The target is the HTH-type transcriptional repressor AseR: MTLNSVESKVRFLESLADKTRLRIVEALREREKTVSQLVQELGASQSNISGHLRLLKISGIIKSRQEGKYVYYSLSSSVIAEFLTKLEDLLIAMKREALESA

The starting binder is a nanobody, numbered sequentially along its chain: QVQLVESGGGLVQPGGSLRLSCVDSRSSSSANAYNWYRQAPGKERELVAALILGRFTYYADSVKGRFTISRDNAKNTVYLQMRDLKPEDTAVYYCNLGENDNPDRDPWGQGTQVTVSS

Folding the sequences together gives this model.
Amino acid sequence: MTLNSVESKVRFLESLADKTRLRIVEALREREKTVSQLVQELGASQSNISGHLRLLKISGIIKSRQEGKYVYYSLSSSVIAEFLTKLEDLLIAMKREALESA
Amino acid sequence: QVQLVESGGGLVQPGGSLRLSCVDSRSSSSANAYNWYRQAPGKERELVAALILGRFTYYADSVKGRFTISRDNAKNTVYLQMRDLKPEDTAVYYCNLGENDNPDRDPWGQGTQVTVSS
Repeated sequence: MTLNSVESKVRFLESLADKTRLRIVEALREREKTVSQLVQELGASQSNISGHLRLLKISGIIKSRQEGKYVYYSLSSSVIAEFLTKLEDLLIAMKREALESA
Repeated sequence: QVQLVESGGGLVQPGGSLRLSCVDSRSSSSANAYNWYRQAPGKERELVAALILGRFTYYADSVKGRFTISRDNAKNTVYLQMRDLKPEDTAVYYCNLGENDNPDRDPWGQGTQVTVSS
């Protein structure tokens, strides 16, 4: 139904509308990582990173697997990485068009 | 060290209401994620509701519209308000303060039994 489709889009966009969450998702494009690795790369507290990971996971953007005592996070699908690339392309194109019309 | 205490469970008739509470008796700081799970006999523990980053809520489809998660920061307490309870809601309910690298290290409460039957 269209109402469910709109609500799904809103939740997805809200899940990505944060500097830390976008940095997490970008870091996971490279390879899967643990919370400790993300904390080290992003320079944020573990509790803050864990909360963002929880939101991204429950929204279906990332997934996890346990190996031994560690949990590894990764993008849930290559489609997420493709979306981020398309978003980057769009932002560049929009900026180019704005400059050309000035 | 985190110690979680769930309360508010009990026996209730179908259609009834209960409010579960989860108090962190050993910490004054808030977590970035609060979760309620439930486990019925012979089943895996399932996520029922979550409050993430102080404002994002999640509900399992089976409880959406009937359950509400909330937090009282002054009391360091997370609530699960359950309405229109059904026999399939019968389970032990657990609260949890988040997810980390090792789920076995996430703080868990002792659980509170909810039984819905006539």

Every structure and every effect on binding described here comes from computation, not experiment.

Problem: In the starting binder, our first working design, I52 in CDR2 rests against target R54, L55 and I58. In CDR3, the E99 backbone hydrogen-bonds to target S50, and P103 lies on target V71. What does I52T/E99D/P103D do to affinity?

Solution: It lowers predicted affinity, so the working design stands. The mutant cannot be placed reliably on AseR. Losing nonpolar contact at 52 or 103 may be responsible, but the substitutions cannot be judged separately.

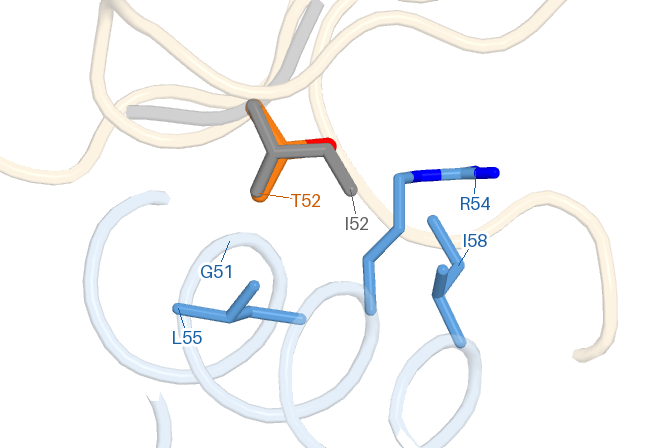
Binder I52T beside target G51, R54, L55 and I58, with the old side chain gray, the new one orange and target residues blue. The close-ups each come from a single predicted structure, whose polar contacts are dashed; some don't hold up in repeat predictions, and the text doesn't count them.

Problem: Binder D101, in CDR3, sits against target V35. Would D101W compromise the hold on AseR?

Solution: Yes, the predicted hold weakens, and D101 stays. No dependable binding mode emerges; perhaps tryptophan is too bulky for this site.

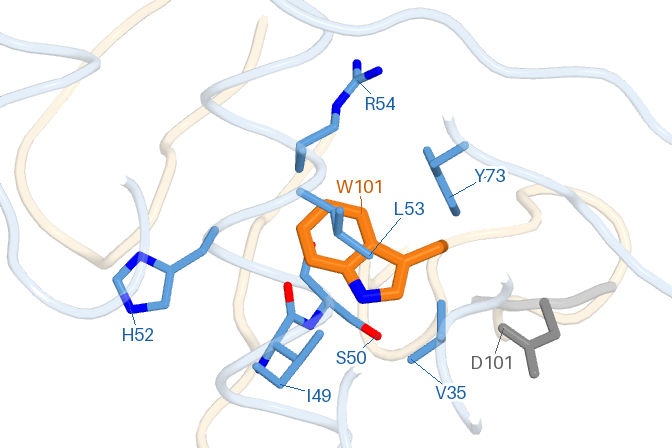
D101W overlaid on the earlier pose, among target V35, S50, R54 and Y73.

Problem: Binder N35, in CDR1, hydrogen-bonds to target R54. Is N35W a mutant you would regret ordering?

Solution: Probably, since modelled binding gets worse, and it is dropped. Its placement is uncertain, but a large ring plausibly crowds target R54 where a small amide fits.

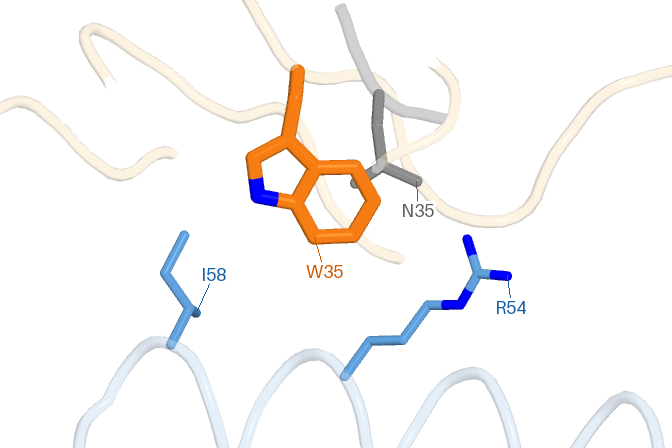
N35W next to target R54 and I58.

Problem: The backbones of binder T57 (CDR2) and E99 hydrogen-bond to target R11 and S50 respectively, while binder N100 grazes target Q46 and S50. Does T57S/E99R/N100H retain less affinity than the working design?

Solution: Yes, it is predicted to retain less and is set aside. Arginine could be repelled by target R54, though without a trustworthy structure no single substitution can be blamed.

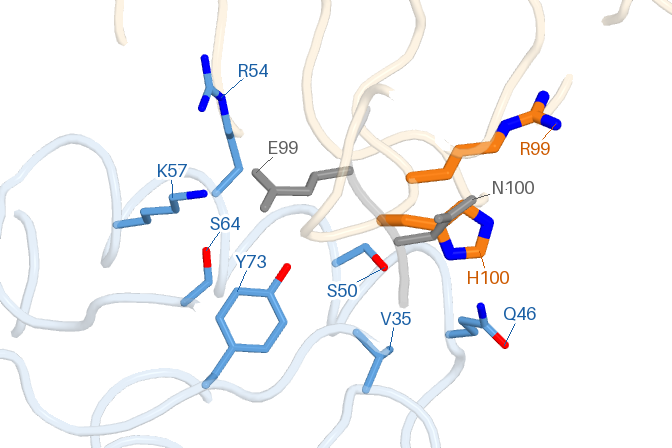
E99R and N100H overlaid on the earlier pose, near target Q46, S50, R54 and K57.

Problem: Binder N32, in CDR1, hydrogen-bonds to the target S47 backbone. Binder I52 meets target R54, L55 and I58, and the binder E99 backbone bonds to target S50. Does binding get worse or better with N32Q/I52R/E99D?

Solution: Worse, by prediction, and the working design stays. The new contacts are unresolved. One suspect is the positive charge placed at 52, on a largely nonpolar patch beside target R54.

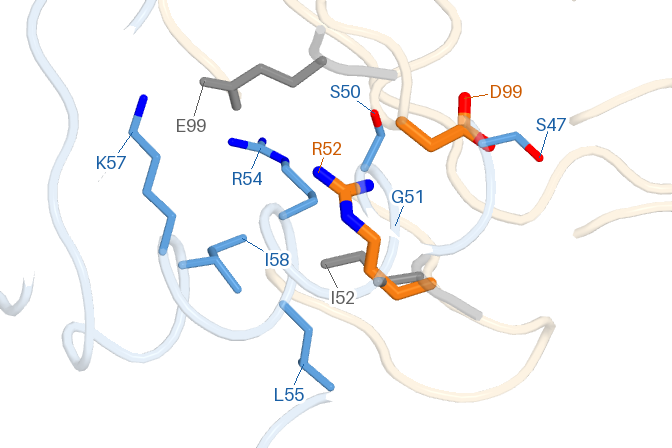
I52R and E99D overlaid on the earlier pose, near target S50, R54, L55 and I58.

Problem: Binder E99 bonds to target S50 through its backbone, not its acidic side chain. What does E99I do to affinity?

Solution: It raises predicted affinity, and this mutant becomes the working design. I99 only brushes target R54, but other binder residues shift: N32 meets target G51, L53 meets target L55, and the N100 backbone bonds to target R54. Binder N35 loses its bond to that arginine, and I52 its packing there. The benefit therefore seems indirect, arising as the loops resettle.

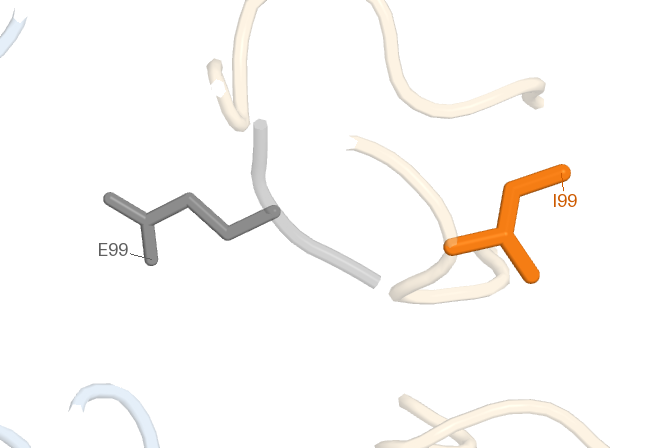
E99I, with the earlier binder overlaid on the mutant's pose and no target residue near enough to draw.

Problem: Binder L53, in CDR2, lies across target G51, H52 and L55. Would L53F loosen the binder's hold?

Solution: Yes, the computed hold is weaker, so the mutant is not adopted. Phenylalanine keeps target G51 and H52 but loses L55, which a new hydrogen bond from binder R105 to the target K69 backbone apparently fails to offset.

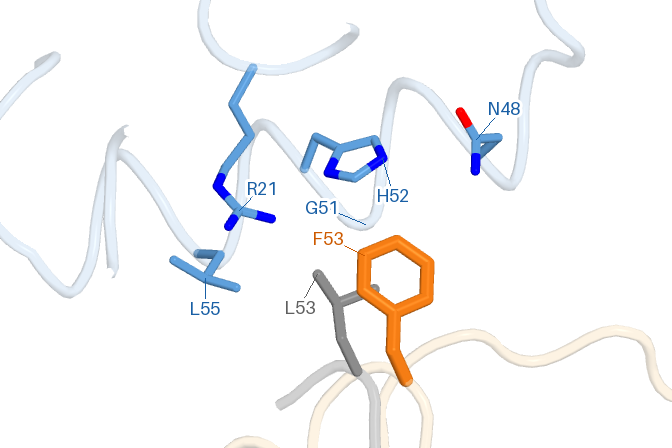
L53F among target R21, N48, G51, H52 and L55.

Problem: Binder F56, in CDR2, leans on target L55, and I99 skims target R54. Binder D101 touches target V35 and Q46 and hydrogen-bonds to Q46 and S50. Would you regret ordering F56I/I99T/D101Y?

Solution: Very probably: predicted binding is far worse, and the mutant is discarded. No convincing complex forms in the model. Removing both the ring at 56 and the aspartate's hydrogen bonds could explain this, though their shares are unknown.

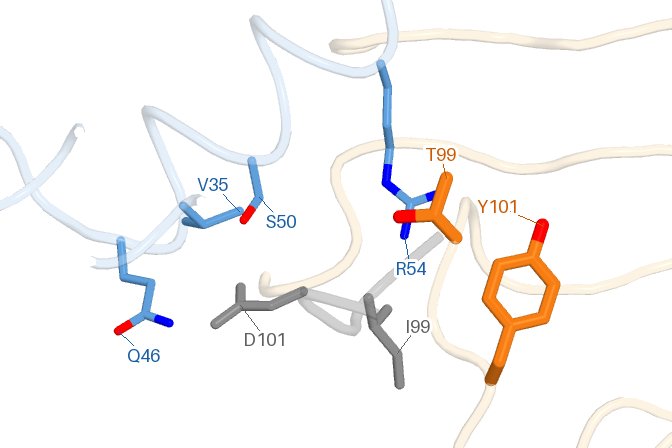
D101Y and I99T overlaid on the earlier pose, near target V35, Q46, S50 and R54.

Problem: Binder N100, in CDR3, holds target R54 through a backbone hydrogen bond. Does N100T retain less affinity than the working design?

Solution: No, it is predicted to hold more, and it is carried forward. The backbone bond persists, while binder N32 gains a hydrogen bond to target R54 and binder A33 and I52 close against it. Binder D106 loses its salt bridge to that arginine, I52 leaves target I58, and L53 leaves target L55. Branched threonine may steady the loop in a shape that helps enclose the arginine.

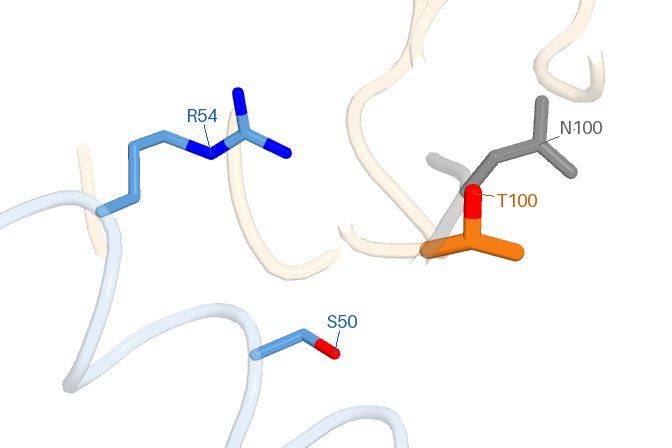
N100T beside target S50 and R54.

Problem: Binder N32 now hydrogen-bonds to target R54 and the S47 backbone, and nestles against target G51. Is binding worse or better with N32G?

Solution: Worse, in the prediction, so N32 remains. Glycine scarcely reaches target S47 and G51. Binder N35 regains its bond to target R54 and I52 reaches target G51, but binder A33 and T100 let go of the arginine. The asparagine side chain likely supports its neighbours' contacts as well as its own.

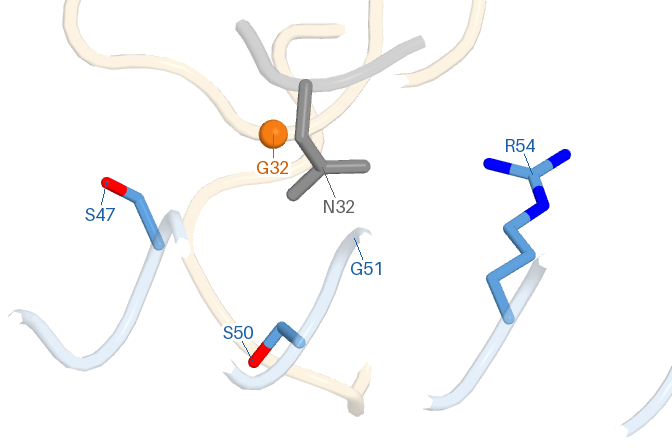
N32G facing target S47, S50, G51 and R54.

Problem: In CDR2, binder L53 covers target G51 and H52, and Y58 rests on target I58. Binder N102, in CDR3, has no lasting partner. What does L53F/Y58R/N102Q do to affinity?

Solution: It raises computed affinity, and all three substitutions enter the working design. R58 forms a salt bridge with target E14, hydrogen-bonds to target S15, S59 and the R11 backbone, and lies along target R11, L55 and I58, despite R11's like charge. Q102 bonds to the target K69 backbone and touches V71, while F53 keeps leucine's partners. Binder framework residue L47 meets target I58, and binder R55 no longer sits close to the like-charged target R21. The R58 network is a tempting explanation, particularly as L53F alone was unfavorable earlier, but no mutant isolates it.

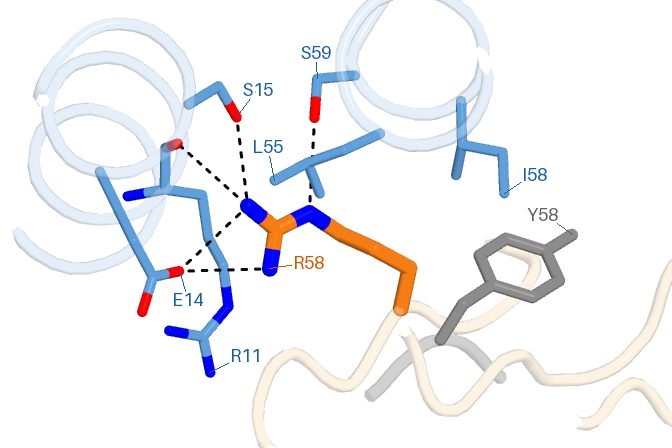
Y58R among target R11, E14, S15, L55, I58 and S59.

Problem: Binder A33, in CDR1, presses against target R54. Would A33S compromise the hold on the target?

Solution: Unlikely; the predicted hold stays about the same, and the working design keeps alanine. Serine hydrogen-bonds to target R54 as binder N32 stops doing so, and the binder D101 backbone gains a bond to target Y73. This looks like a roughly even trade.

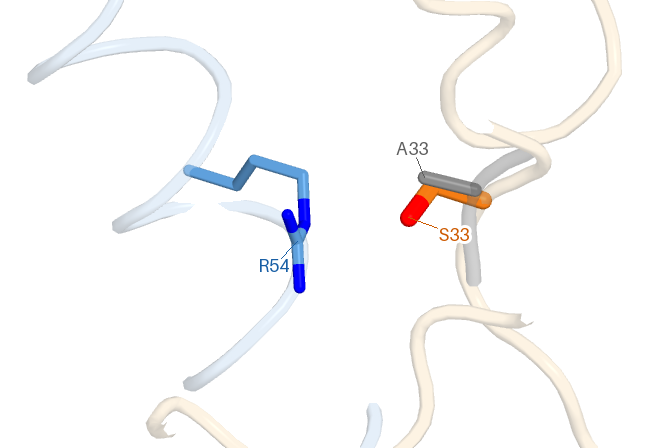
A33S beside target R54.

Problem: Binder F56 lays its ring against target E14 and L55. Is F56P an order you would regret?

Solution: Very likely, because modelled binding falls sharply; F56 stays. The mutant finds no reliable docking position. Proline removes the aromatic surface and restricts the backbone, and either could unsettle CDR2.

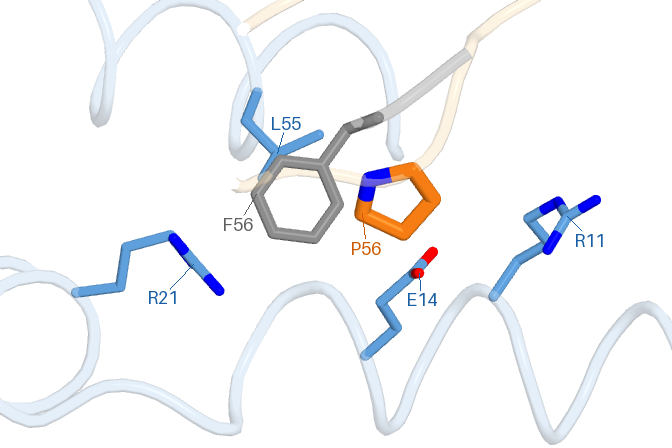
F56P overlaid on the earlier pose, near target R11, E14, R21 and L55.

Problem: Binder N32 still bridges target R54 and the S47 backbone while touching target G51. Does N32S retain less affinity than the working design?

Solution: Yes, far less by prediction, and it is rejected. Serine preserves the hydrogen bonds but, like glycine, lacks the snug fit against target G51. That suggests the fit matters, although the contacts do not explain so large a loss.

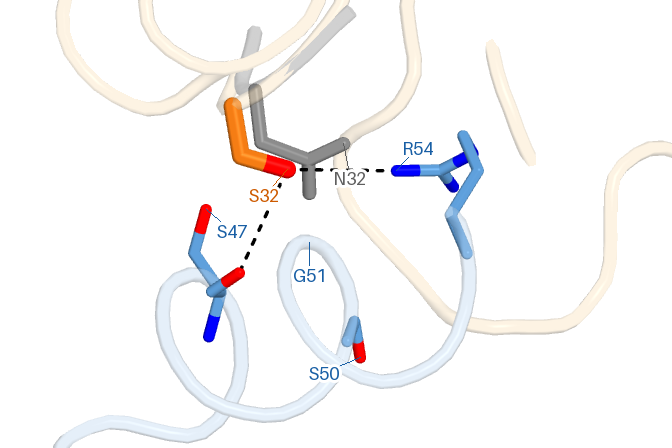
N32S facing target S47, S50, G51 and R54.

Problem: Binder I52 contacts target R54 and L55, F56 contacts target E14 and L55, and T57 just grazes target R11. Can you tell whether binding gets worse or better with I52L/F56Y/T57H?

Solution: It is predicted to get worse, so the working design is unchanged. L52 adds target I58, Y56 touches and hydrogen-bonds to target R21, and H57 has no stable partner. Binder D101 also gains contacts with target S50 and Y73. In CDR1, however, S30 loses its backbone bond to target S47, and N32 releases target G51 and R54. Those losses may outweigh the gains.

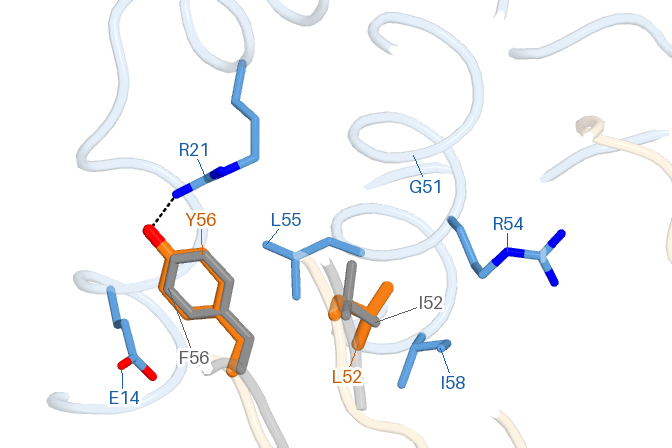
I52L and F56Y among target E14, R21, G51, R54, L55 and I58.

Problem: Binder N35 lightly touches target R54, I52 sits on target R54 and L55, and R58 ties together target R11, E14, S15, L55, I58 and S59. What does N35Y/I52E/R58M do to affinity?

Solution: It greatly lowers predicted affinity, and none of it is kept. With no credible structure, each substitution is suspect: tyrosine adds bulk, glutamate puts charge on a nonpolar patch, and methionine cannot reproduce arginine's polar bonds.

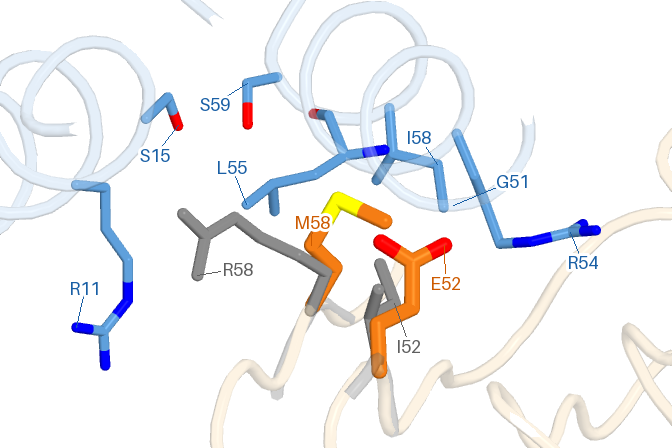
R58M and I52E overlaid on the earlier pose, near target R11, S15, R54, L55, I58 and S59.

Problem: Binder D106, in CDR3, makes only glancing contact with target R54. Would D106K compromise the binder's hold?

Solution: Yes, severely in the prediction, so D106 stays. The mutant has no well-defined placement, and so faint a contact does not explain the drop. A positive charge may repel target R54 or disturb the shape of CDR3.

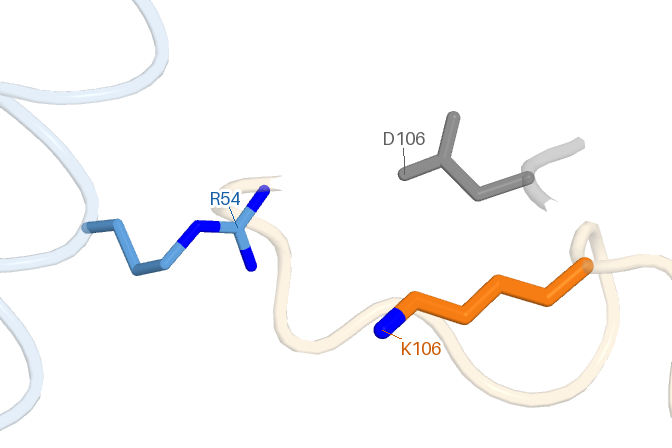
D106K overlaid on the earlier pose, near target R54.

The best design carries L53F/Y58R/E99I/N100T/N102Q, has a confidently modelled interface and is predicted to bind far better than the start: QVQLVESGGGLVQPGGSLRLSCVDSRSSSSANAYNWYRQAPGKERELVAALIFGRFTRYADSVKGRFTISRDNAKNTVYLQMRDLKPEDTAVYYCNLGITDQPDRDPWGQGTQVTVSS

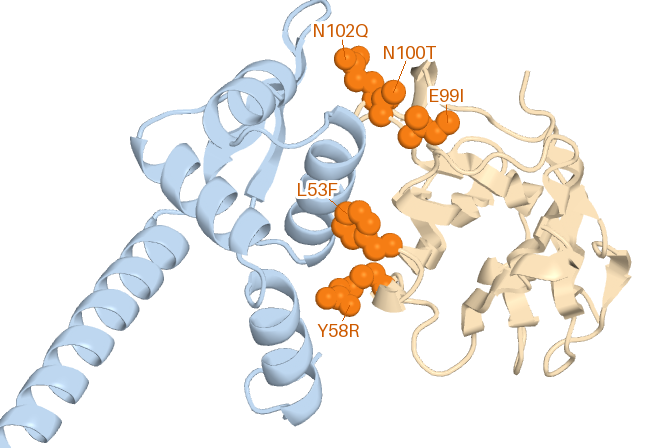
The final complex, with AseR pale blue, the binder pale orange and side chains that differ from the start as orange spheres.

The predictions favor a binder that surrounds target R54, using asparagine at 32, a small alanine or serine at 33, isoleucine at 52 and the backbone of threonine at 100. Binder N32 also reaches target S47 and G51, and neither smaller replacement matches it. In CDR2, they favor nonpolar side chains at 52, 53 and 56 over target G51, H52 and L55. They also favor a combination that includes arginine at 58, reaching target E14, S15 and S59, and glutamine at 102, against target K69 and V71. Elsewhere in CDR3, they prefer isoleucine to glutamate at 99 and keep aspartate at 101 and 106.

They argue against tryptophan at binder position 35 or 101, proline at 56, lysine at 106 and, less certainly, polar or charged residues at 52. They also caution against adding contacts in one loop at the expense of the CDR1 fit on the target helix.